The site on the DUF402 domain-containing protein from Desmospora posed two chemical problems. A binder had to cover a largely aromatic surface while also satisfying the polar backbone of an adjacent glycine-rich strand, which offered few side chains to grip. The binder was a nanobody (VHH) of 125 residues, numbered sequentially along its chain rather than by an antibody scheme. All structures and changes in binding described here were computed, and none was measured.

Target sequence: MAEVNKCWYIPLEGDVYRIQVEERWGFRILRINDRLHRLYPPGFASGGDTENRFHWIPFRLEGHQCHLYLLWRESHLALKEKTIFLHCDLLLDGRSVETGKTVNEDTFGLTAKWMS

Starting nanobody sequence: QVQLVESGGGSVQAGGSLRLSCAASGNTSSLNAMGWFRQGPGKEREGVASIFRPIDLTYYTDSVKGRFTISQDNAKNTIYLQMNSLKPEDTAMYFCAGGNREGARMLDPANYDYWGRGTQVTVSS

Folding the sequences together gives this model.
């Protein structure tokens, strides 16, 4: 499974904001305009169970509410842990910057796969 | 201050169905996680189903997968547990819980701050 590394360019109020999430050495790093915003140590999650984990990361951008959400699965087979990223998206005021849809409209199929 | 009120419990024969509701009131903006927990006679309280509400992620204990469904109505600040194919082993007091702890296991009762008074579910053979 490839490590997460995604970048978005968000035009707001005459500026363009660069939002990046990446993983290095098990740490997950959220950057806003190339400055560190959040650093997560290996193994940390906003929630989940032992296998199906998620991040739900709120932040504000020029008065807009943003959330980064990340879904992944951890496998504990063969004495080796593996991470499989299932979804990584940025929401601006509740809507995906990639699709324009809310989570309920756009991610139901992924949610069902996550539950199975 | 958050108040959680369960309803919908009762008695049913094995194979039957029940639907539980939990209405949240008060300062509910901090209730990102909600769930159903149960406690049978002589047993510890265990997680049944939970939901991380902002992105509709659901988690279930293995013994109820395929039979129980948690859902929500955000406009009413209410979660539901649809319980199908009920078994005598499902007999328990069912509790609604809510919280917002980061890093938490979704079915661990220790990670929930607010609790309802419970509703009894009895499944006869």
């Amino acid at each position: 499974m490839a490590e997460v590394n995604k970048c978005w360019y968000i035009p707001l109020e005459g500026d363009v904001y660069r939002i990046q999430v990446e993983e290095r050495w098990g740490f997950r790093i959220l950057r806003i305009n190339d400055r560190l915003h959040r650093l997560y140590p290996p193994g940390f999650a906003s929630g989940g169970d032992t296998e199906n984990r998620f991040h739900w990361i709120p932040f504000r951008l020029e008065g807009h509410q943003c959330h980064l959400y990340l879904l992944w699965r951890e496998s504990h087979l063969a004495l080796k842990e593996k991470t499989i990223f299932l979804h990584c998206d940025l929401l601006l005021d509740g809507r995906s910057v990639e699709t324009g849809k809310t989570v309920n409209e756009d991610t139901f199929g992924l949610t069902a796969k996550w539950m199975s | 201050q958050v108040q959680l009120v369960e309803s919908g419990g009762g008695s049913v024969q094995a194979g039957g169905s029940l639907r539980l509701s939990c209405a949240a009131s008060g300062n509910t903006s901090s209730l990102n996680a909600m769930g159903w927990f149960r406690q049978g006679p002589g047993k510890e309280r265990e997680g049944v189903a939970s939901i991380f509400r902002p992105i509709d992620l659901t988690y279930y204990t293995d013994s109820v997968k395929g039979r129980f469904t948690i859902s929500q109505d955000n406009a009413k600040n209410t979660i539901y547990l649809q319980m199908n194919s009920l078994k005598p082993e499902d007999t328990a007091m069912y509790f609604c819980a809510g919280g917002n702890r980061e890093g938490a296991r979704m079915l661990d009762p220790a990670n929930y701050d607010y609790w309802g008074r419970g509703t009894q579910v009895t499944v006869s053979s």

In the starting model, binder CDR2 residues F52, P54, I55, L57 and Y59 covered a patch centred on target F54 and W56. In CDR3, binder G103, A104 and M106 formed backbone hydrogen bonds with target A45, S46 and G48. Each variant was made from, and compared with, the best design so far, termed the baseline.

## Variant 1

The binder received P54N/D56S/E102D/R105K, and the predicted outcome was a large decline in binding. Binder P54 had rested against target W56, E102 against F44 and R105 against T50, while D56 had no steady partner. The variant could not be placed reliably. Losing the rigid proline may have loosened CDR2, but no change was isolated.

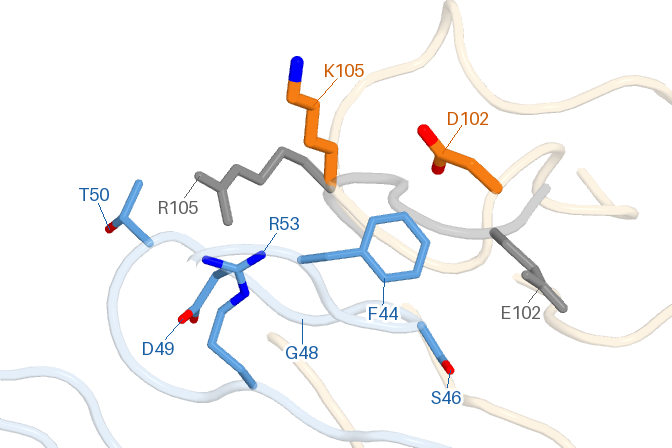
E102D and R105K superposed on the baseline pose near target F44, T50 and R53, with old side chains gray, new ones orange and target residues blue. Throughout, dashed lines are the polar contacts of just the one model drawn; some don't hold up in repeat predictions, and the text doesn't count them.

## Variant 2

The P54K/I55V/E102V/G103R variant was dropped, with far worse predicted binding. Binder I55 had touched target W56, Y69 and V103, and binder G103 had bonded to the target backbone. No dependable pose emerged. Shortening I55, or introducing long cationic side chains at positions 54 and 103, could have disturbed either loop.

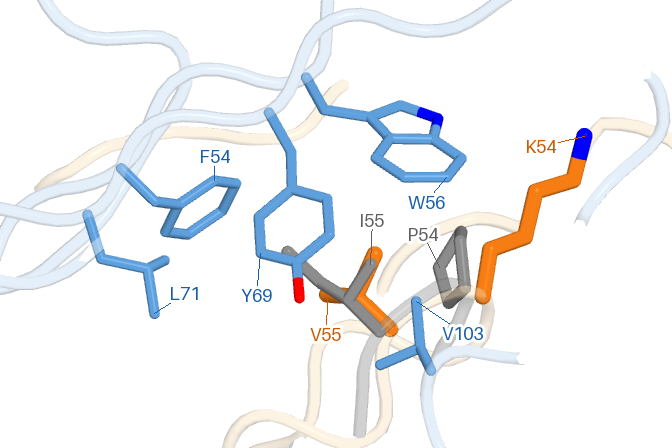
I55V and P54K superposed on the baseline pose near target W56, Y69 and V103.

## Variant 3

Predicted affinity after M106F stood far below the baseline. Binder M106 in CDR3 had hydrogen-bonded to the backbone of target G48 and lain against G48 and F54. The new pose was uncertain, but a rigid ring was plausibly too bulky for a space that flexible methionine could fill.

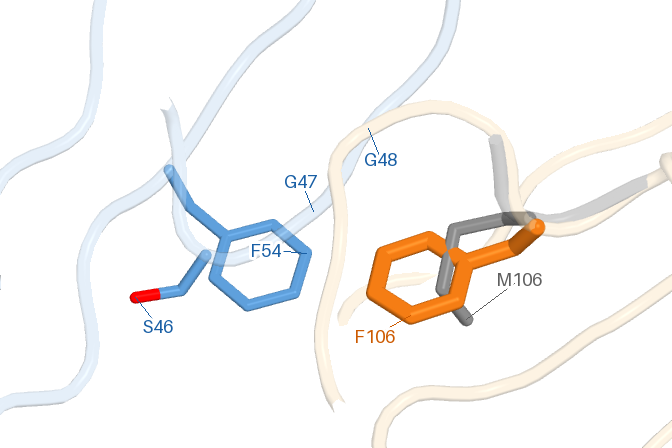
M106F superposed on the baseline pose near target G47, G48 and F54.

## Variant 4

With P54W/I55W/L57Y/A104L, the binder was expected to underperform the baseline severely. All four changes enlarged interface residues, including binder L57, which had met target F54 and L71, and A104, which had bonded to G48. The complex could not be modelled with confidence. Crowding was a likely cause, although its source was unresolved.

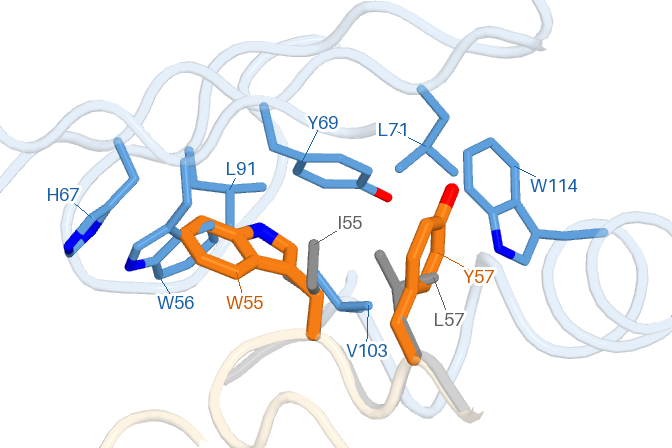
I55W and L57Y superposed on the baseline pose near target W56, Y69, L71 and W114.

## Variant 5

The outcome of Y59F/E102D/R105M/M106L for predicted target engagement was an improvement, and this variant became the baseline. Binder F59 gave up the tyrosine's hydrogen bond to the backbone of target N52 but reached the helical residue W114. Binder L57 also gained contact with W114, and the T58 backbone formed a hydrogen bond to it.

In CDR3, M105 lay along target G48, D49 and T50, without the positive charge that R105 had held near target R53. Binder L106 kept the backbone bond to G48 and the contact with F54, while D102 left F44 and only grazed S46. Engagement of W114 and relief of charge repulsion could both have helped, but this comparison did not separate the changes.

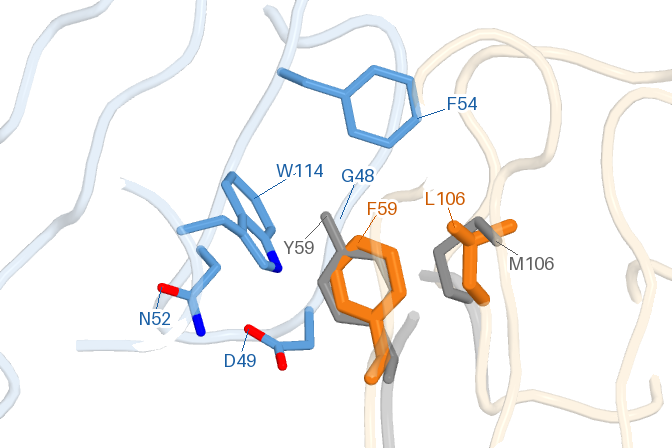
Y59F and M106L beside target G48, N52, F54 and W114.

## Variant 6

In modelled binding, the G103T variant was severely impaired. Binder G103 had formed a backbone hydrogen bond with target S46, and the threonine variant had no reliable pose. Glycine permits close approach and unusual backbone angles, and a β-branched residue probably compromised one or both.

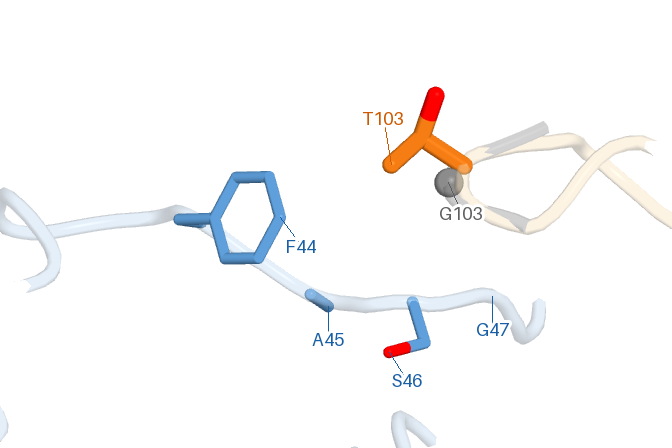
G103T near target F44, A45, S46 and G47.

## Variant 7

A single change, D102R, was made in CDR3, and predicted binding fell sharply. Binder D102 had only brushed target S46, so lost contacts did not explain the size of the effect. Reversed charge or added length may have unsettled the loop, though no trustworthy pose was available to show this.

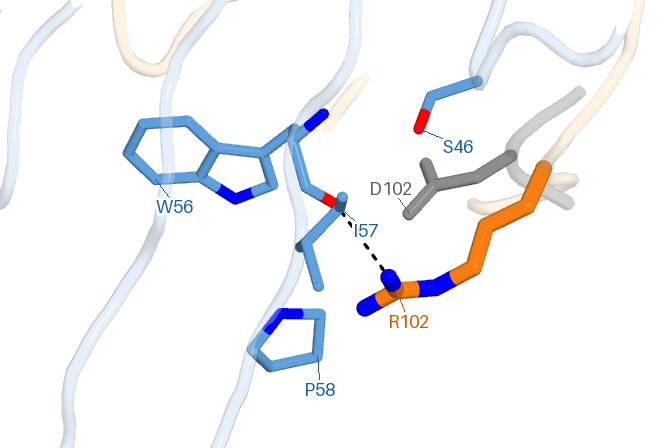
D102R near target S46, W56 and P58.

## Variant 8

The D56N/F59I/D102S/L106F variant was predicted to bind far worse and was discarded. It removed two acidic groups and the binder F59 ring that had spanned target G48, D49, F54 and W114. Its placement was uncertain. Phenylalanine at binder position 106 had already fared poorly alone, but any of the changes could have contributed here.

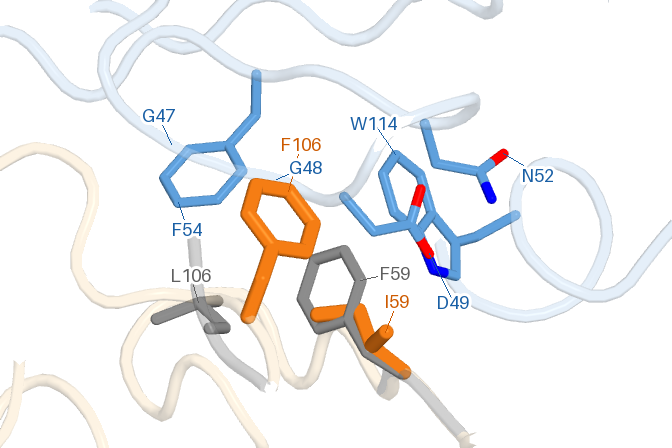
L106F and F59I superposed on the baseline pose near target G48, F54 and W114.

## Variant 9

After A33T, predicted affinity stood above the baseline, and the change was carried forward. Neither alanine nor threonine at this CDR1 position made steady contact with the target, so contacts did not explain the gain. The larger side chain may have supported the neighbouring binding loops from within the nanobody.

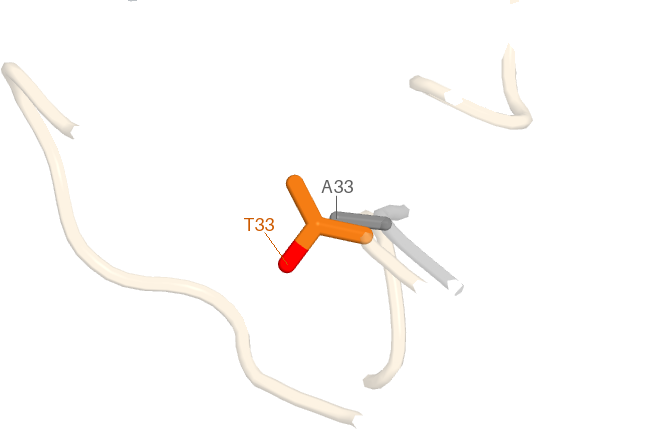
A33T, with no target residue close enough to be drawn.

## Variant 10

Carrying F52M/I55F/D56S/D102L, the binder was expected to fall well short of the baseline. Binder F52 had lain across target F54 and W56, and I55 had fitted among W56, Y69 and V103. No credible pose resulted. Removing one ring and adding another may have spoiled this fit, but the loss of two aspartates confounded that reading.

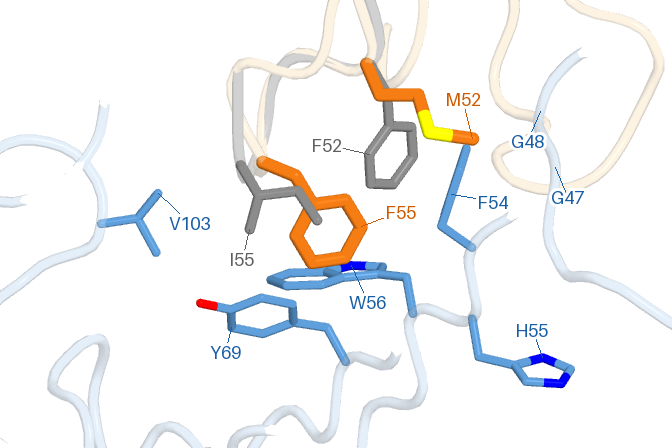
I55F and F52M superposed on the baseline pose near target F54, W56, Y69 and V103.

## Variant 11

The effect of D102V on computed engagement was a large loss. Binder D102 had made only glancing contact with target F44 and S46, and the valine variant could not be positioned reliably. Together with D102R, this suggested a preference for an acidic residue, although no charged partner on the target was evident.

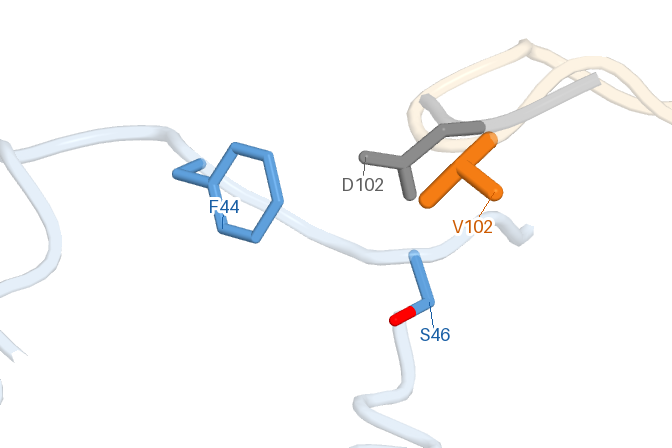
D102V near target F44 and S46.

## Variant 12

Predicted binding of the F59Y variant was strongly impaired. This reversion in CDR2 retained the ring's contacts with target G48, D49, N52, F54 and W114 and restored the hydrogen bond to the N52 backbone. However, the backbone bond from binder T58 to target W114 was lost. Accommodating the hydroxyl may have shifted the loop, at a cost greater than the restored bond repaid. The comparison isolated phenylalanine as the preferred residue in this background.

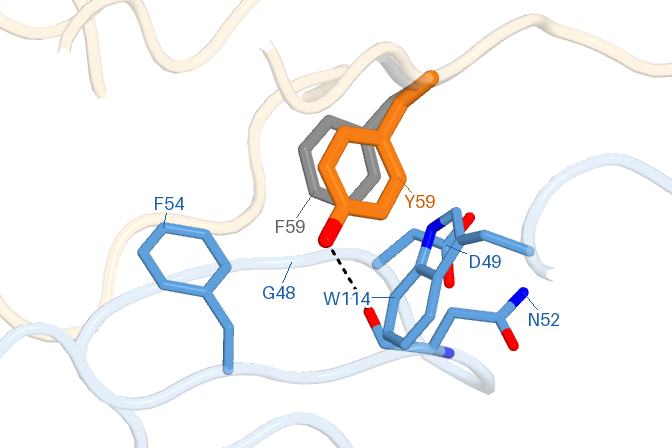
F59Y beside target D49, N52, F54 and W114.

## Variant 13

The change I55L was made in CDR2, and the predicted outcome was an improvement, giving a new baseline. Leucine kept the isoleucine's contacts with target W56, Y69 and V103 and added the helical residue L110. Binder D102 also settled against target F44. Branching farther from the backbone apparently let a side chain of the same size reach more of the hydrophobic surface.

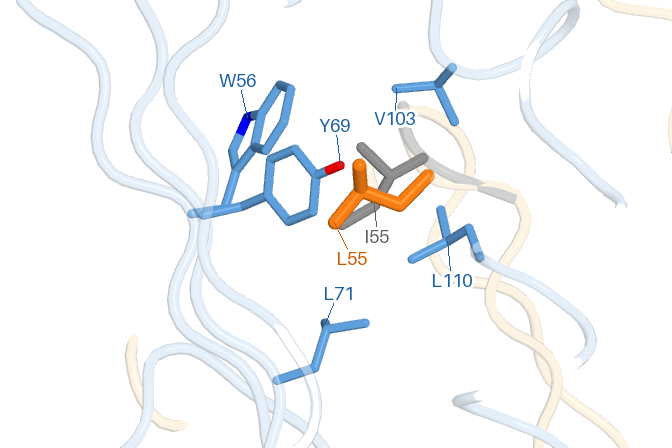
I55L among target W56, Y69, V103 and L110.

## Variant 14

The P54D variant was dropped because its predicted binding was much worse. Binder P54 had sat against the indole of target W56, whereas aspartate yielded no reliable pose. The change probably both freed the CDR2 backbone and placed a charge where it would be costly to bury.

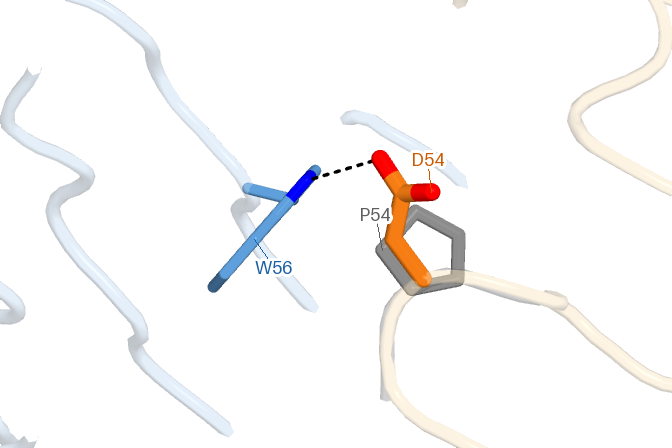
P54D near target W56.

## Variant 15

Modelled affinity after F52L/L55N/F59Y/A104G lay far below the baseline, and the pose was unresolved. The changes removed the binder F52 ring, made position 55 polar amid hydrophobic target residues, and added flexibility where binder A104 had bonded to target S46 and G48. Since F59Y alone had been damaging, the cost of the others could not be judged.

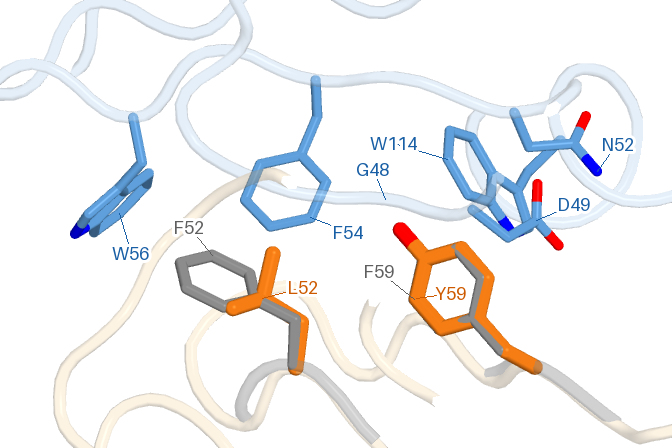
F59Y and F52L superposed on the baseline pose near target N52, F54, W56 and W114.

## Variant 16

With N32G/F52Y/T58S/L106V included, the binder was expected to trail the baseline by a wide margin. Binder N32 had grazed target W56, T58 had bonded to W114, and L106 had touched G47 and F54. No dependable complex was obtained. A buried hydroxyl at position 52 or shorter reach at 106 were possible causes, neither tested alone.

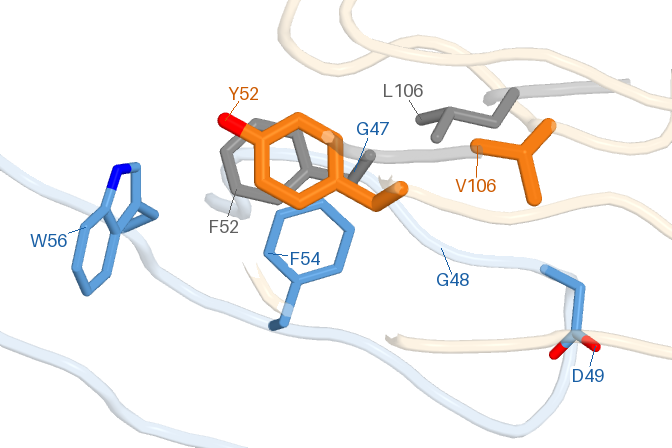
L106V and F52Y near target G47, G48, F54 and W56.

## Variant 17

The outcome of D56G for predicted engagement was essentially no change, and the baseline was kept. Neither residue at this CDR2 position contacted the target steadily. The aspartate side chain therefore appeared dispensable, despite lying between two interface residues.

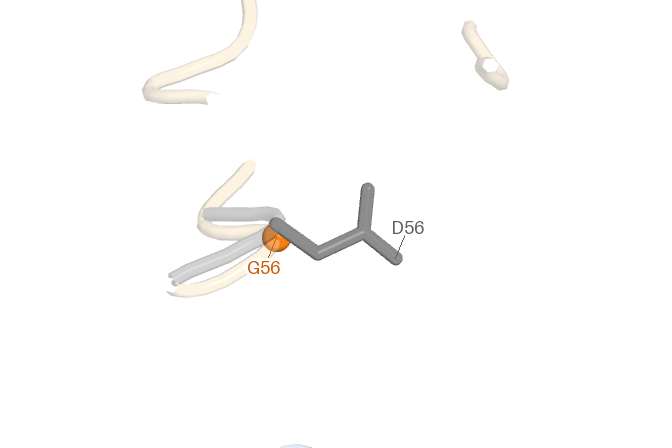
D56G, with no target residue near enough to be shown.

## Final design

The best design was variant 13, which differed from the start by A33T/I55L/Y59F/E102D/R105M/M106L. It had a confidently modelled interface and was predicted to bind far better than the starting nanobody.

Final nanobody sequence: QVQLVESGGGSVQAGGSLRLSCAASGNTSSLNTMGWFRQGPGKEREGVASIFRPLDLTFYTDSVKGRFTISQDNAKNTIYLQMNSLKPEDTAMYFCAGGNRDGAMLLDPANYDYWGRGTQVTVSS

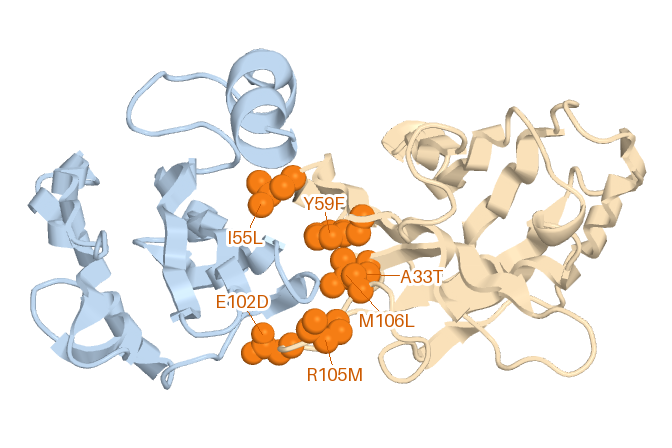
The whole final complex, with the target pale blue, the binder pale orange and side chains that differ from the start as orange spheres.

## What the predictions favored

The predictions favored a closely fitted, nonpolar CDR2. Binder F52 and P54 covered target W56, leucine at 55 reached Y69, V103 and L110, and L57 met F54, L71 and W114. Phenylalanine was preferred to tyrosine at binder position 59, and accompanied the backbone bond from T58 to target W114. Threonine was favored at binder position 33, apparently indirectly, while position 56 tolerated glycine.

In CDR3, the favored arrangement paired the backbones of binder G103, A104 and L106 with target S46 and G48. It had glycine at 103, an acidic residue at 102, uncharged methionine at 105 and a non-aromatic hydrophobic side chain at 106, although M105 and L106 were never introduced alone.

Single changes argued against aspartate at binder position 54, a hydroxyl on the ring at 59, arginine or valine at 102, threonine at 103 and phenylalanine at 106. Enlarging several interface residues together was also disfavored. Overall, the predictions favored modest refinements of hydrophobic shape that preserved the backbone pairing with the target strand.